Student: The target is the GIY-YIG domain of UvrABC system protein C from Methanothermobacter thermautotrophicus.

Target sequence: DATGVYIFRDRDDRVLYVGKSISIRKRVSSYFREQENPRLRIMMRHLESIEYILTQNEKEALILESNLIKRYRPPYNV

Starting nanobody, numbered sequentially along the chain: EVQLVESGGGLVQPGGSLRLSCAASGFFLDWYSMHWVRQAPGKGLEWIGRIDLIGITEYAPSLKSLVTISRDNSKNTLYLQMNSLRAEDTATYYCVRGPGSRPNNNRSHWGQGTTVTVSS

Folding the sequences together gives this model.
């Protein structure tokens, strides 16, 4: 359980969402328990894989997250 | 390294039931869609079903009433329960990690398979 970025992808390998955490496994696990938000419920139904990229610290994770959001413009990132 | 190891195959009598296991390593099982696929001797691959990250299952229509896919995330293990087995269910059964509705691209990872023989 480590610091980094996680990437949610759908069945066509499209990026749905990019997030960061100091504890990736805990953060990712919370998505399976917190399904009251209709938008998140819809996203989770499209989810087919979760990738992660470890970083040395939270600052690096923030920078990487920002770059990936700019590159992919994921529909579930605001 | 991603590895999938199927087990639980063997000889079973017609009408019987069998549960196959797929032990996963090198990744978190519940972070990927997982599939079961089988290949009868001399036949092509037949998709059995899948389970997605939130636990929703989908099955081949002809098998829907006969099979159940489940998983145990604490053991990182995928299961296939098969009931009312017939000789036509004799096949090698594969556990597959991959995106999409069927495992048919180079992003899929396959186990080595476990053989089920349904015979008197």
């Amino acid at each position: 359980d480590a610091t980094g970025v996680y990437i949610f992808r759908d069945r066509d390998d499209r990026v749905l969402y990019v997030g960061k955490s100091i504890s990736i496994r805990k953060r990712v696990s919370s998505y399976f328990r917190e399904q009251e938000n209709p938008r998140l419920r819809i996203m989770m139904r499209h989810l087919e894989s979760i990738e992660y990229i470890l970083t040395q610290n939270e600052k690096e994770a923030l920078i990487l997250e920002s770059n990936l959001i700019k590159r992919y413009r994921p529909p579930y990132n605001v | 390294e991603v590895q999938l190891v199927e087990s639980g195959g063997g000889l079973v009598q017609p009408g019987g039931s069998l549960r196959l296991s797929c032990a996963a390593s090198g990744f978190f099982l519940d972070w990927y869609s997982m599939h079961w696929v089988r290949q009868a001797p001399g036949k092509g691959l037949e998709w059995i079903g899948r389970i997605d990250l939130i636990g929703i299952t989908e099955y081949a229509p002809s098998l829907k009433s006969l099979v159940t896919i489940s998983r145990d995330n604490s053991k990182n293990t995928l299961y296939l329960q098969m009931n009312s087995l017939r000789a036509e269910d004799t096949a090698t059964y594969y556990c597959v990690r991959g995106p999409g509705s069927r495992p048919n691209n180079n992003r899929s990872h396959w186990g080595q398979g476990t053989t089920v023989t349904v015979s008197s």

Tutor: All structures and outcomes here are computational predictions about the interface, not measurements.

Student: What does W31V do? The binder's W31, in CDR1, lies against target I24, R25, V28, I50 and Y52, and shares a backbone hydrogen bond with I50.

Tutor: It ranks far lower than the start, and the variant cannot be placed reliably. Valine is probably too small to span the target's helix and strand as tryptophan does.

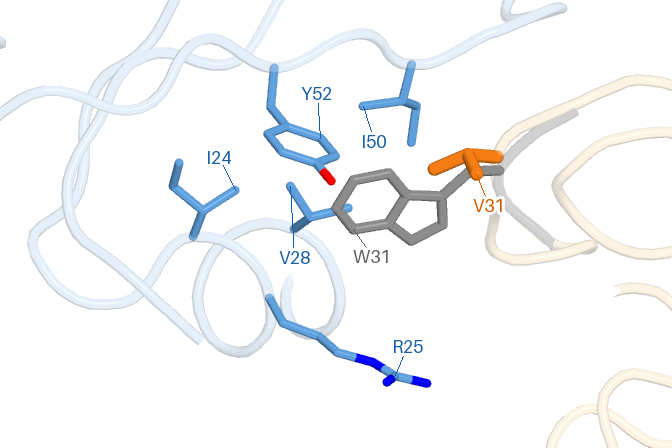
W31V laid onto the earlier pose, with the old side chain gray, the new one orange, and target I24, R25, V28, I50 and Y52 blue. In every panel, a dashed line is a polar contact in that particular model; some don't hold up in repeat predictions, and the text doesn't count them.

Student: And L53G? This CDR2 leucine touches target F32 and the stretch from L47 to I50.

Tutor: That is predicted to impair binding severely. No dependable pose emerges, likely because glycine leaves this largely hydrophobic patch uncovered.

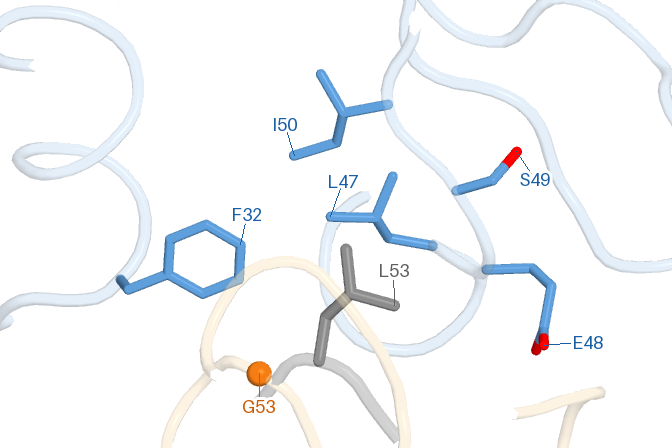
L53G beside target F32 and L47 to I50.

Student: What if W31L and L53T change those same two sets of contacts together?

Tutor: The variant ranks far lower, with its placement uncertain. Both side chains shrink and may fill their sites poorly, though their effects cannot be separated.

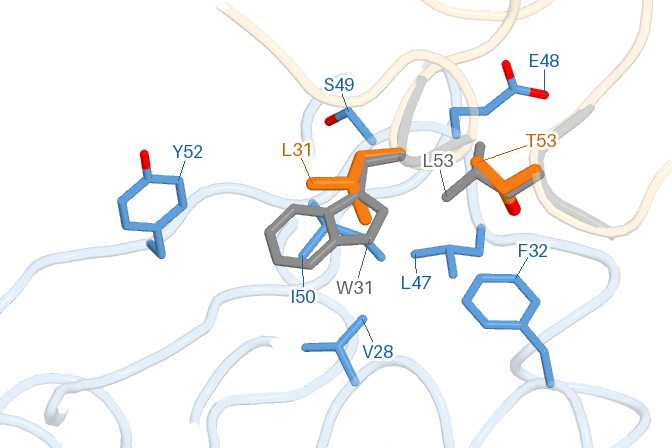
W31L and L53T laid onto the earlier pose, near target V28, F32, I50 and Y52.

Student: How about I54F in CDR2, where isoleucine touches only target F32?

Tutor: It ranks higher and becomes the incumbent, the design that further substitutions build on. Phenylalanine keeps target F32 and reaches M44, so its larger ring plausibly covers more nonpolar surface.

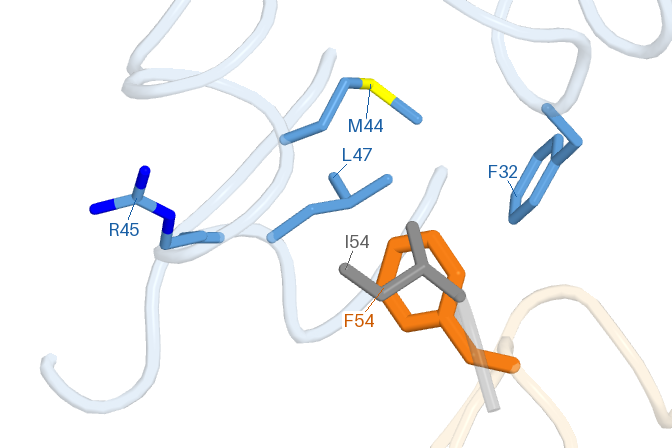
I54F with target F32, M44, R45 and L47.

Student: The incumbent's F28, in CDR1, rests against target R25 and Y52. What does F28P do?

Tutor: It is predicted to impair binding. Proline loses target R25 and only grazes Y52. The binder's Y32 gains contact and a hydrogen bond with target I50, apparently too little to make up for the missing aromatic ring.

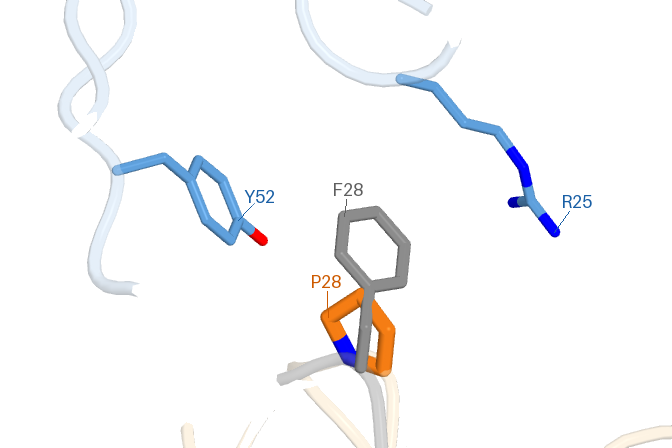
F28P near target R25 and Y52.

Student: And F28Y, against the same pair?

Tutor: The ranking is essentially unchanged, so F28 stays. Tyrosine keeps both contacts, suggesting that the ring does the work and the hydroxyl adds little.

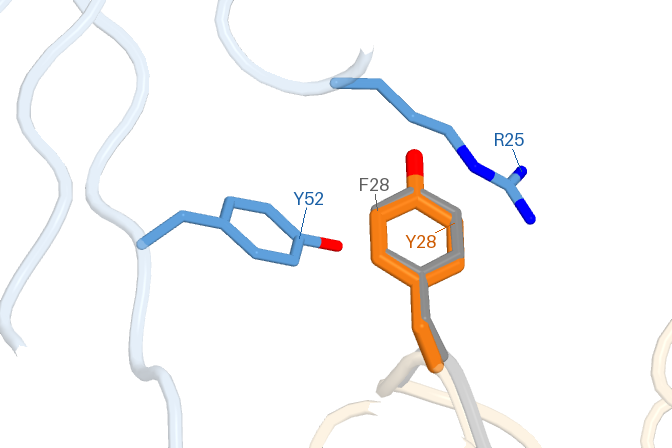
F28Y near target R25 and Y52.

Student: What about L53S, at the leucine lying against target F32 and L47 to I50?

Tutor: It ranks far lower and yields no trustworthy pose. A small polar serine presumably cannot supply leucine's hydrophobic bulk.

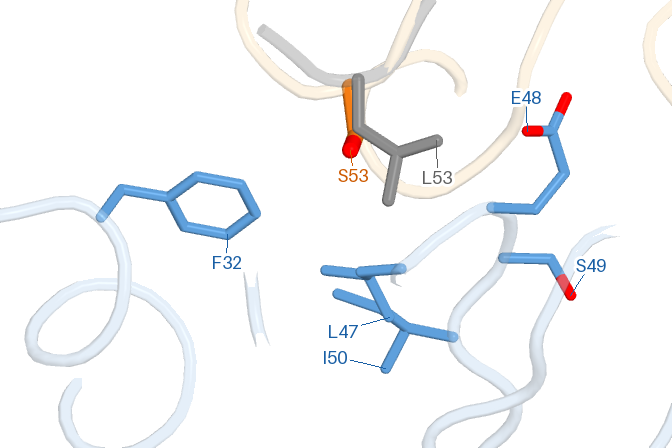
L53S beside target F32 and L47 to I50.

Student: In CDR3, the incumbent's R107 touches target D13. How does R107K fare?

Tutor: It ranks about level and is not kept. Lysine only brushes target D13, while binder Y32 picks up contact with target I50. The arginine seems to contribute little in this incumbent.

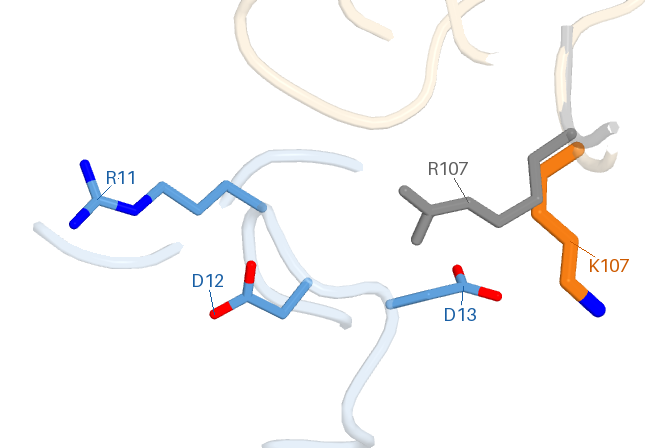
R107K by the target loop of R11, D12 and D13.

Student: And R107G, removing the side chain that meets target D13?

Tutor: Predicted binding hardly changes, and R107 remains. Glycine makes no lasting contact, but binder Y32 gains contact and a hydrogen bond with target I50, which may offset any loss.

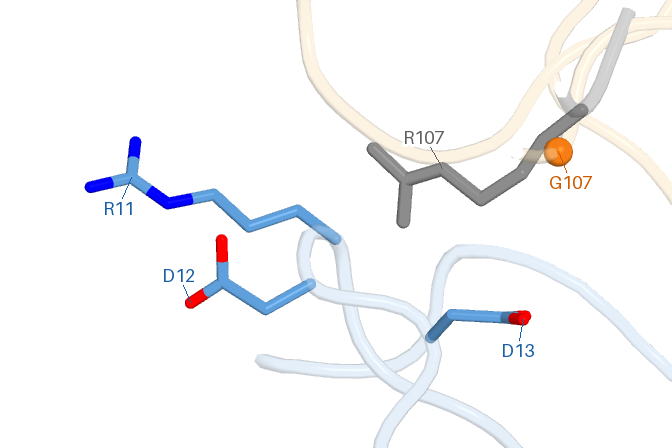
R107G by target R11, D12 and D13.

Student: What does S33T do? This CDR1 serine pairs its backbone with that of target E48 and also hydrogen-bonds to the glutamate's side chain.

Tutor: It is predicted to improve binding, and joins F54 in the incumbent. Threonine keeps those bonds and adds one to the E48 backbone. Elsewhere, binder Y32 bonds to the backbone of target I50, binder P99 meets target R11, and the backbone of binder G100 bonds to target E48. The branched side chain may steady this whole region.

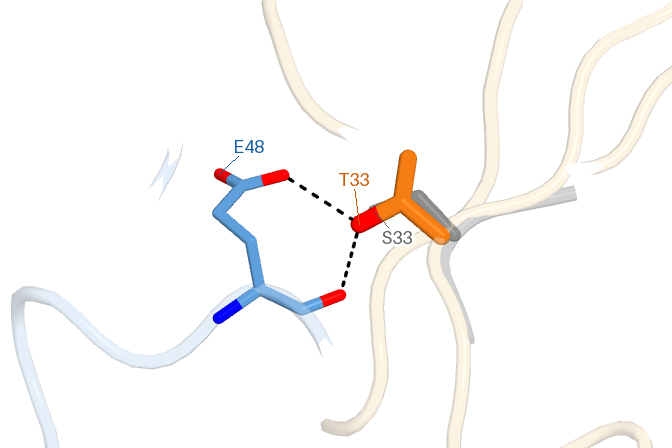
S33T with target E48.

Student: And D30N, at a CDR1 aspartate with no consistent target contact?

Tutor: The variant ranks about the same and is set aside. Asparagine makes no steady contact either, which may be why removing the charge matters little.

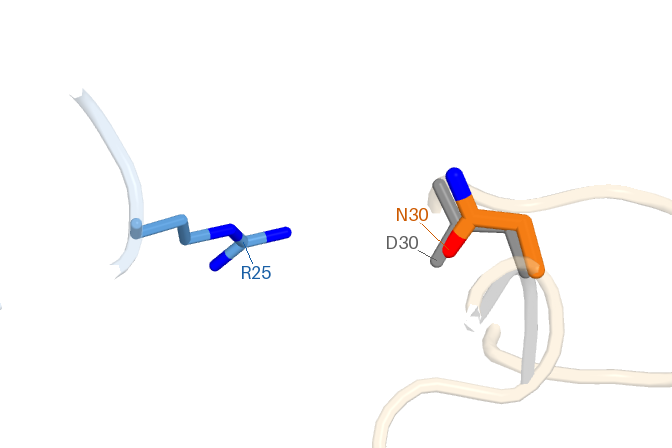
D30N near target R25.

Student: What about W31F? The tryptophan still touches target I24, R25, V28, I50 and Y52.

Tutor: It ranks far lower. Phenylalanine keeps the backbone bond and most contacts but loses target I24. The interactions just gained by binder Y32, P99 and G100 also vanish, although binder D30 forms a salt bridge with target R25. Tryptophan's larger ring probably helps seat the neighbouring loops.

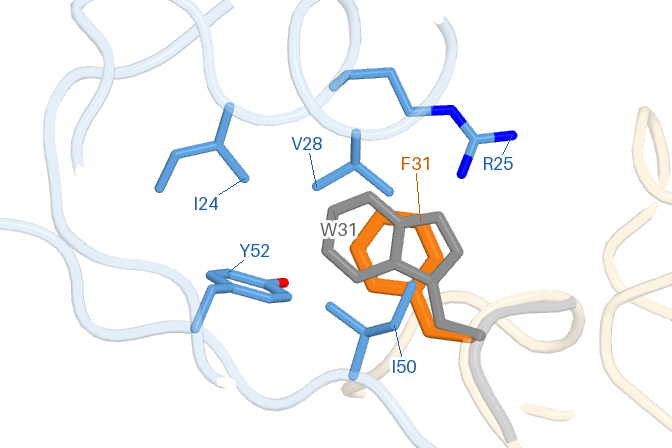
W31F among target I24, R25, V28, I50 and Y52.

Student: How do Y32S and G100P do together? Binder Y32 touches target S49 and I50 and bonds to the I50 backbone, while G100 bonds through its own backbone to target E48.

Tutor: The pair is predicted to impair binding. Serine only skims target E48 and S49, and proline has no stable contact. Binder T33 gains contact with target E48, but binder R50 loses its salt bridge there. Either the lost ring or proline's lack of a backbone NH could be responsible.

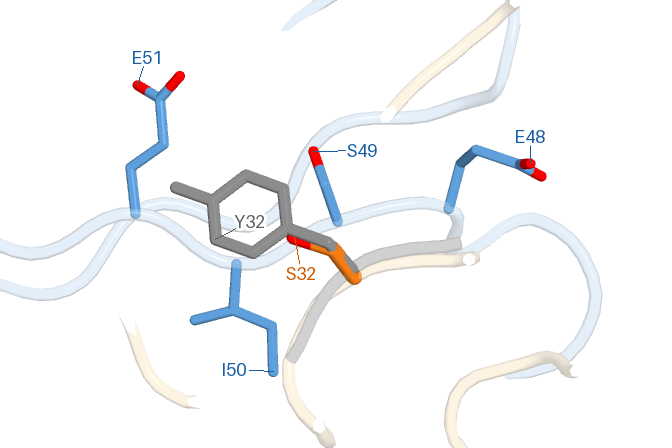
Y32S beside target E48, S49, I50 and E51.

Student: What about D30E with F54I? Binder D30 has no regular partner, and F54 touches target F32 and M44.

Tutor: This variant ranks higher and becomes the incumbent, retaining T33. Glutamate lightly touches target F32, and the restored isoleucine meets target F32, M44 and R45. Since phenylalanine ranks higher in the starting background, the preference at 54 may depend on its surroundings, or E30 may supply the gain. Neither substitution can be credited alone.

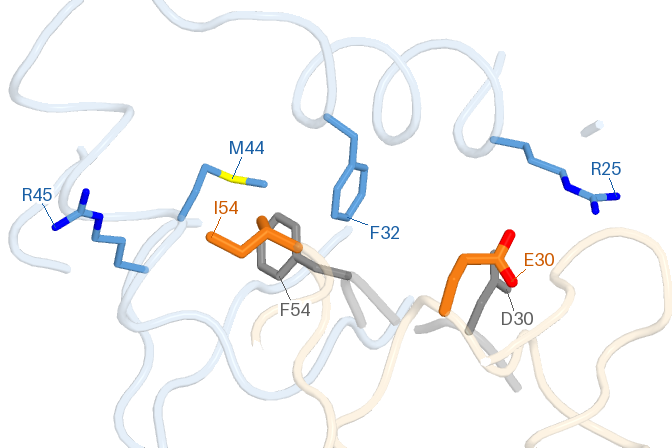
F54I and D30E with target R25, F32, M44 and R45.

Student: And W31E with T33R? Binder W31 now touches target R25, V28, I50 and Y52, while T33 hydrogen-bonds to target E48.

Tutor: Together they are predicted to impair binding greatly, leaving no reliable pose. A charge in the tryptophan's largely nonpolar site is probably costly, and arginine may crowd target E48, but their shares are unknown.

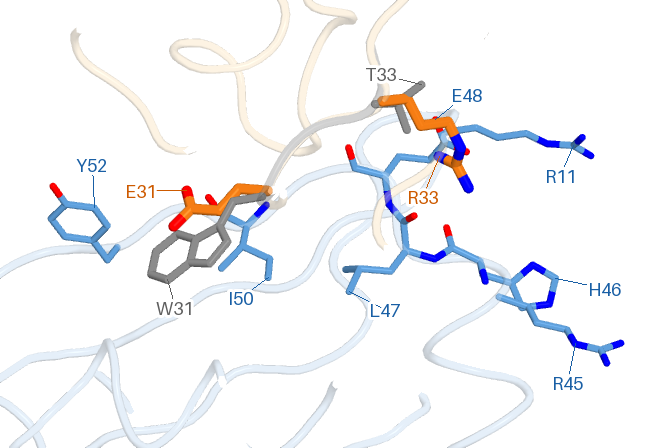
W31E and T33R laid onto the earlier pose, near target R11, E48, I50 and Y52.

Student: What does G100N do to the CDR3 glycine whose backbone bonds to target E48?

Tutor: It ranks far lower, and the complex is too uncertain to read contacts from. The loop may need a backbone shape that favors glycine, or lack room for a side chain.

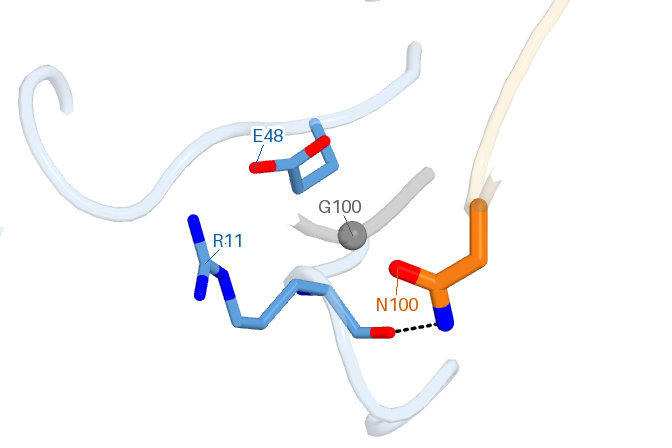
G100N near target R11 and E48.

Student: Next door, binder P99 rests on target R11. How about P99N?

Tutor: Predicted binding is strongly impaired. Asparagine hydrogen-bonds to target D13 instead, binder G100 loses its bond to target E48, and binder I54 loses target M44 and R45. Proline's rigidity may hold CDR3 in a shape that supports the wider interface.

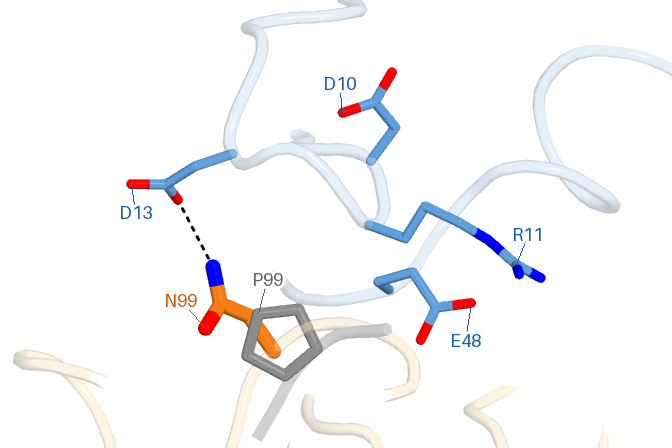
P99N with target D10, R11, D13 and E48.

Student: What does R107G do in this incumbent? Here the arginine lies against target D13, forms a salt bridge with it and bonds to the backbone of target R11.

Tutor: This time it ranks far lower. Glycine holds none of those contacts, and binder I54, P99 and G100 lose their links to target M44, R11 and E48, respectively. The arginine is more engaged here, which likely explains why a substitution that is neutral in one background is costly in another.

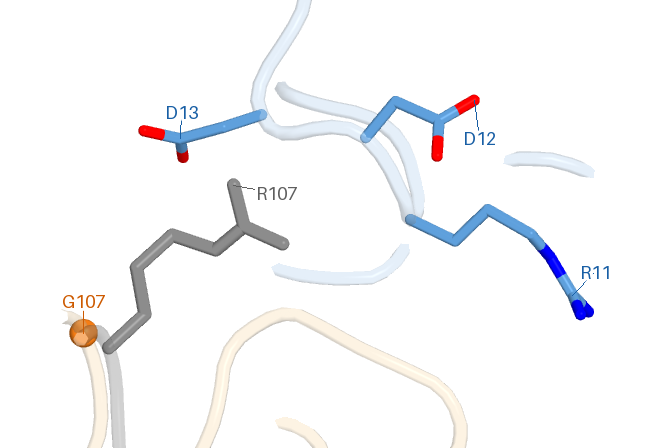
R107G beside target R11, D12 and D13.

Student: And L53I, with the leucine still against target F32 and L47 to I50?

Tutor: It is predicted to impair binding sharply. Isoleucine keeps the other contacts but misses target I50. Branching nearer the backbone may spoil the fit, though that lost contact hardly explains so large an effect.

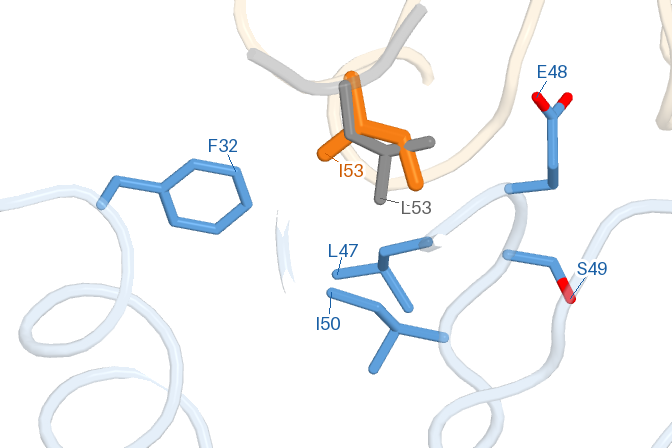
L53I beside target F32 and L47 to I50.

Student: Which design is best overall?

Tutor: The incumbent carrying D30E and S33T, with position 54 back at isoleucine. It ranks far higher than the start, and its interface is predicted with moderate confidence.

Final sequence: EVQLVESGGGLVQPGGSLRLSCAASGFFLEWYTMHWVRQAPGKGLEWIGRIDLIGITEYAPSLKSLVTISRDNSKNTLYLQMNSLRAEDTATYYCVRGPGSRPNNNRSHWGQGTTVTVSS

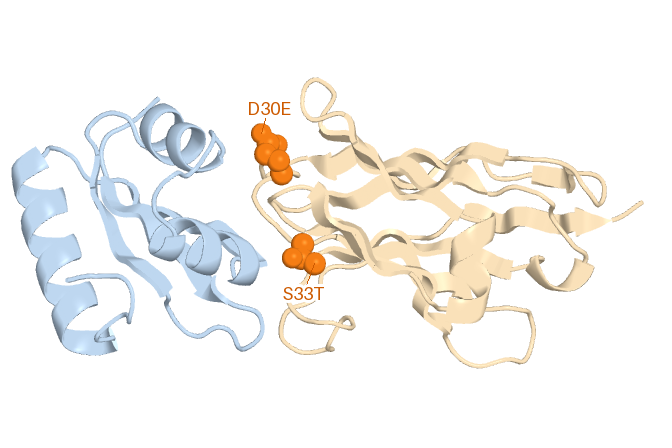
The final complex, with the target pale blue, the binder pale orange, and the side chains from D30E and S33T as orange spheres.

Student: So what does this target want from a binder?

Tutor: The predictions favor a close hydrophobic fit around the target strand from E48 to Y52, with tryptophan at binder position 31 and leucine at 53. Along that strand, they favor hydrogen bonds from binder Y32, T33 and the G100 backbone, with binder R50 forming a salt bridge to target E48. Binder P99 and R107 suit the target loop at R11 and D13.

There is more latitude at binder position 28, where phenylalanine and tyrosine both serve, and at 54, where either hydrophobic residue can suit, depending on the design. Binder E30 is favored only as part of a pair with I54. The predictions argue against shrinking or reshaping binder W31 and L53, even conservatively, against proline at 28, and against replacing P99, G100 or a fully engaged R107.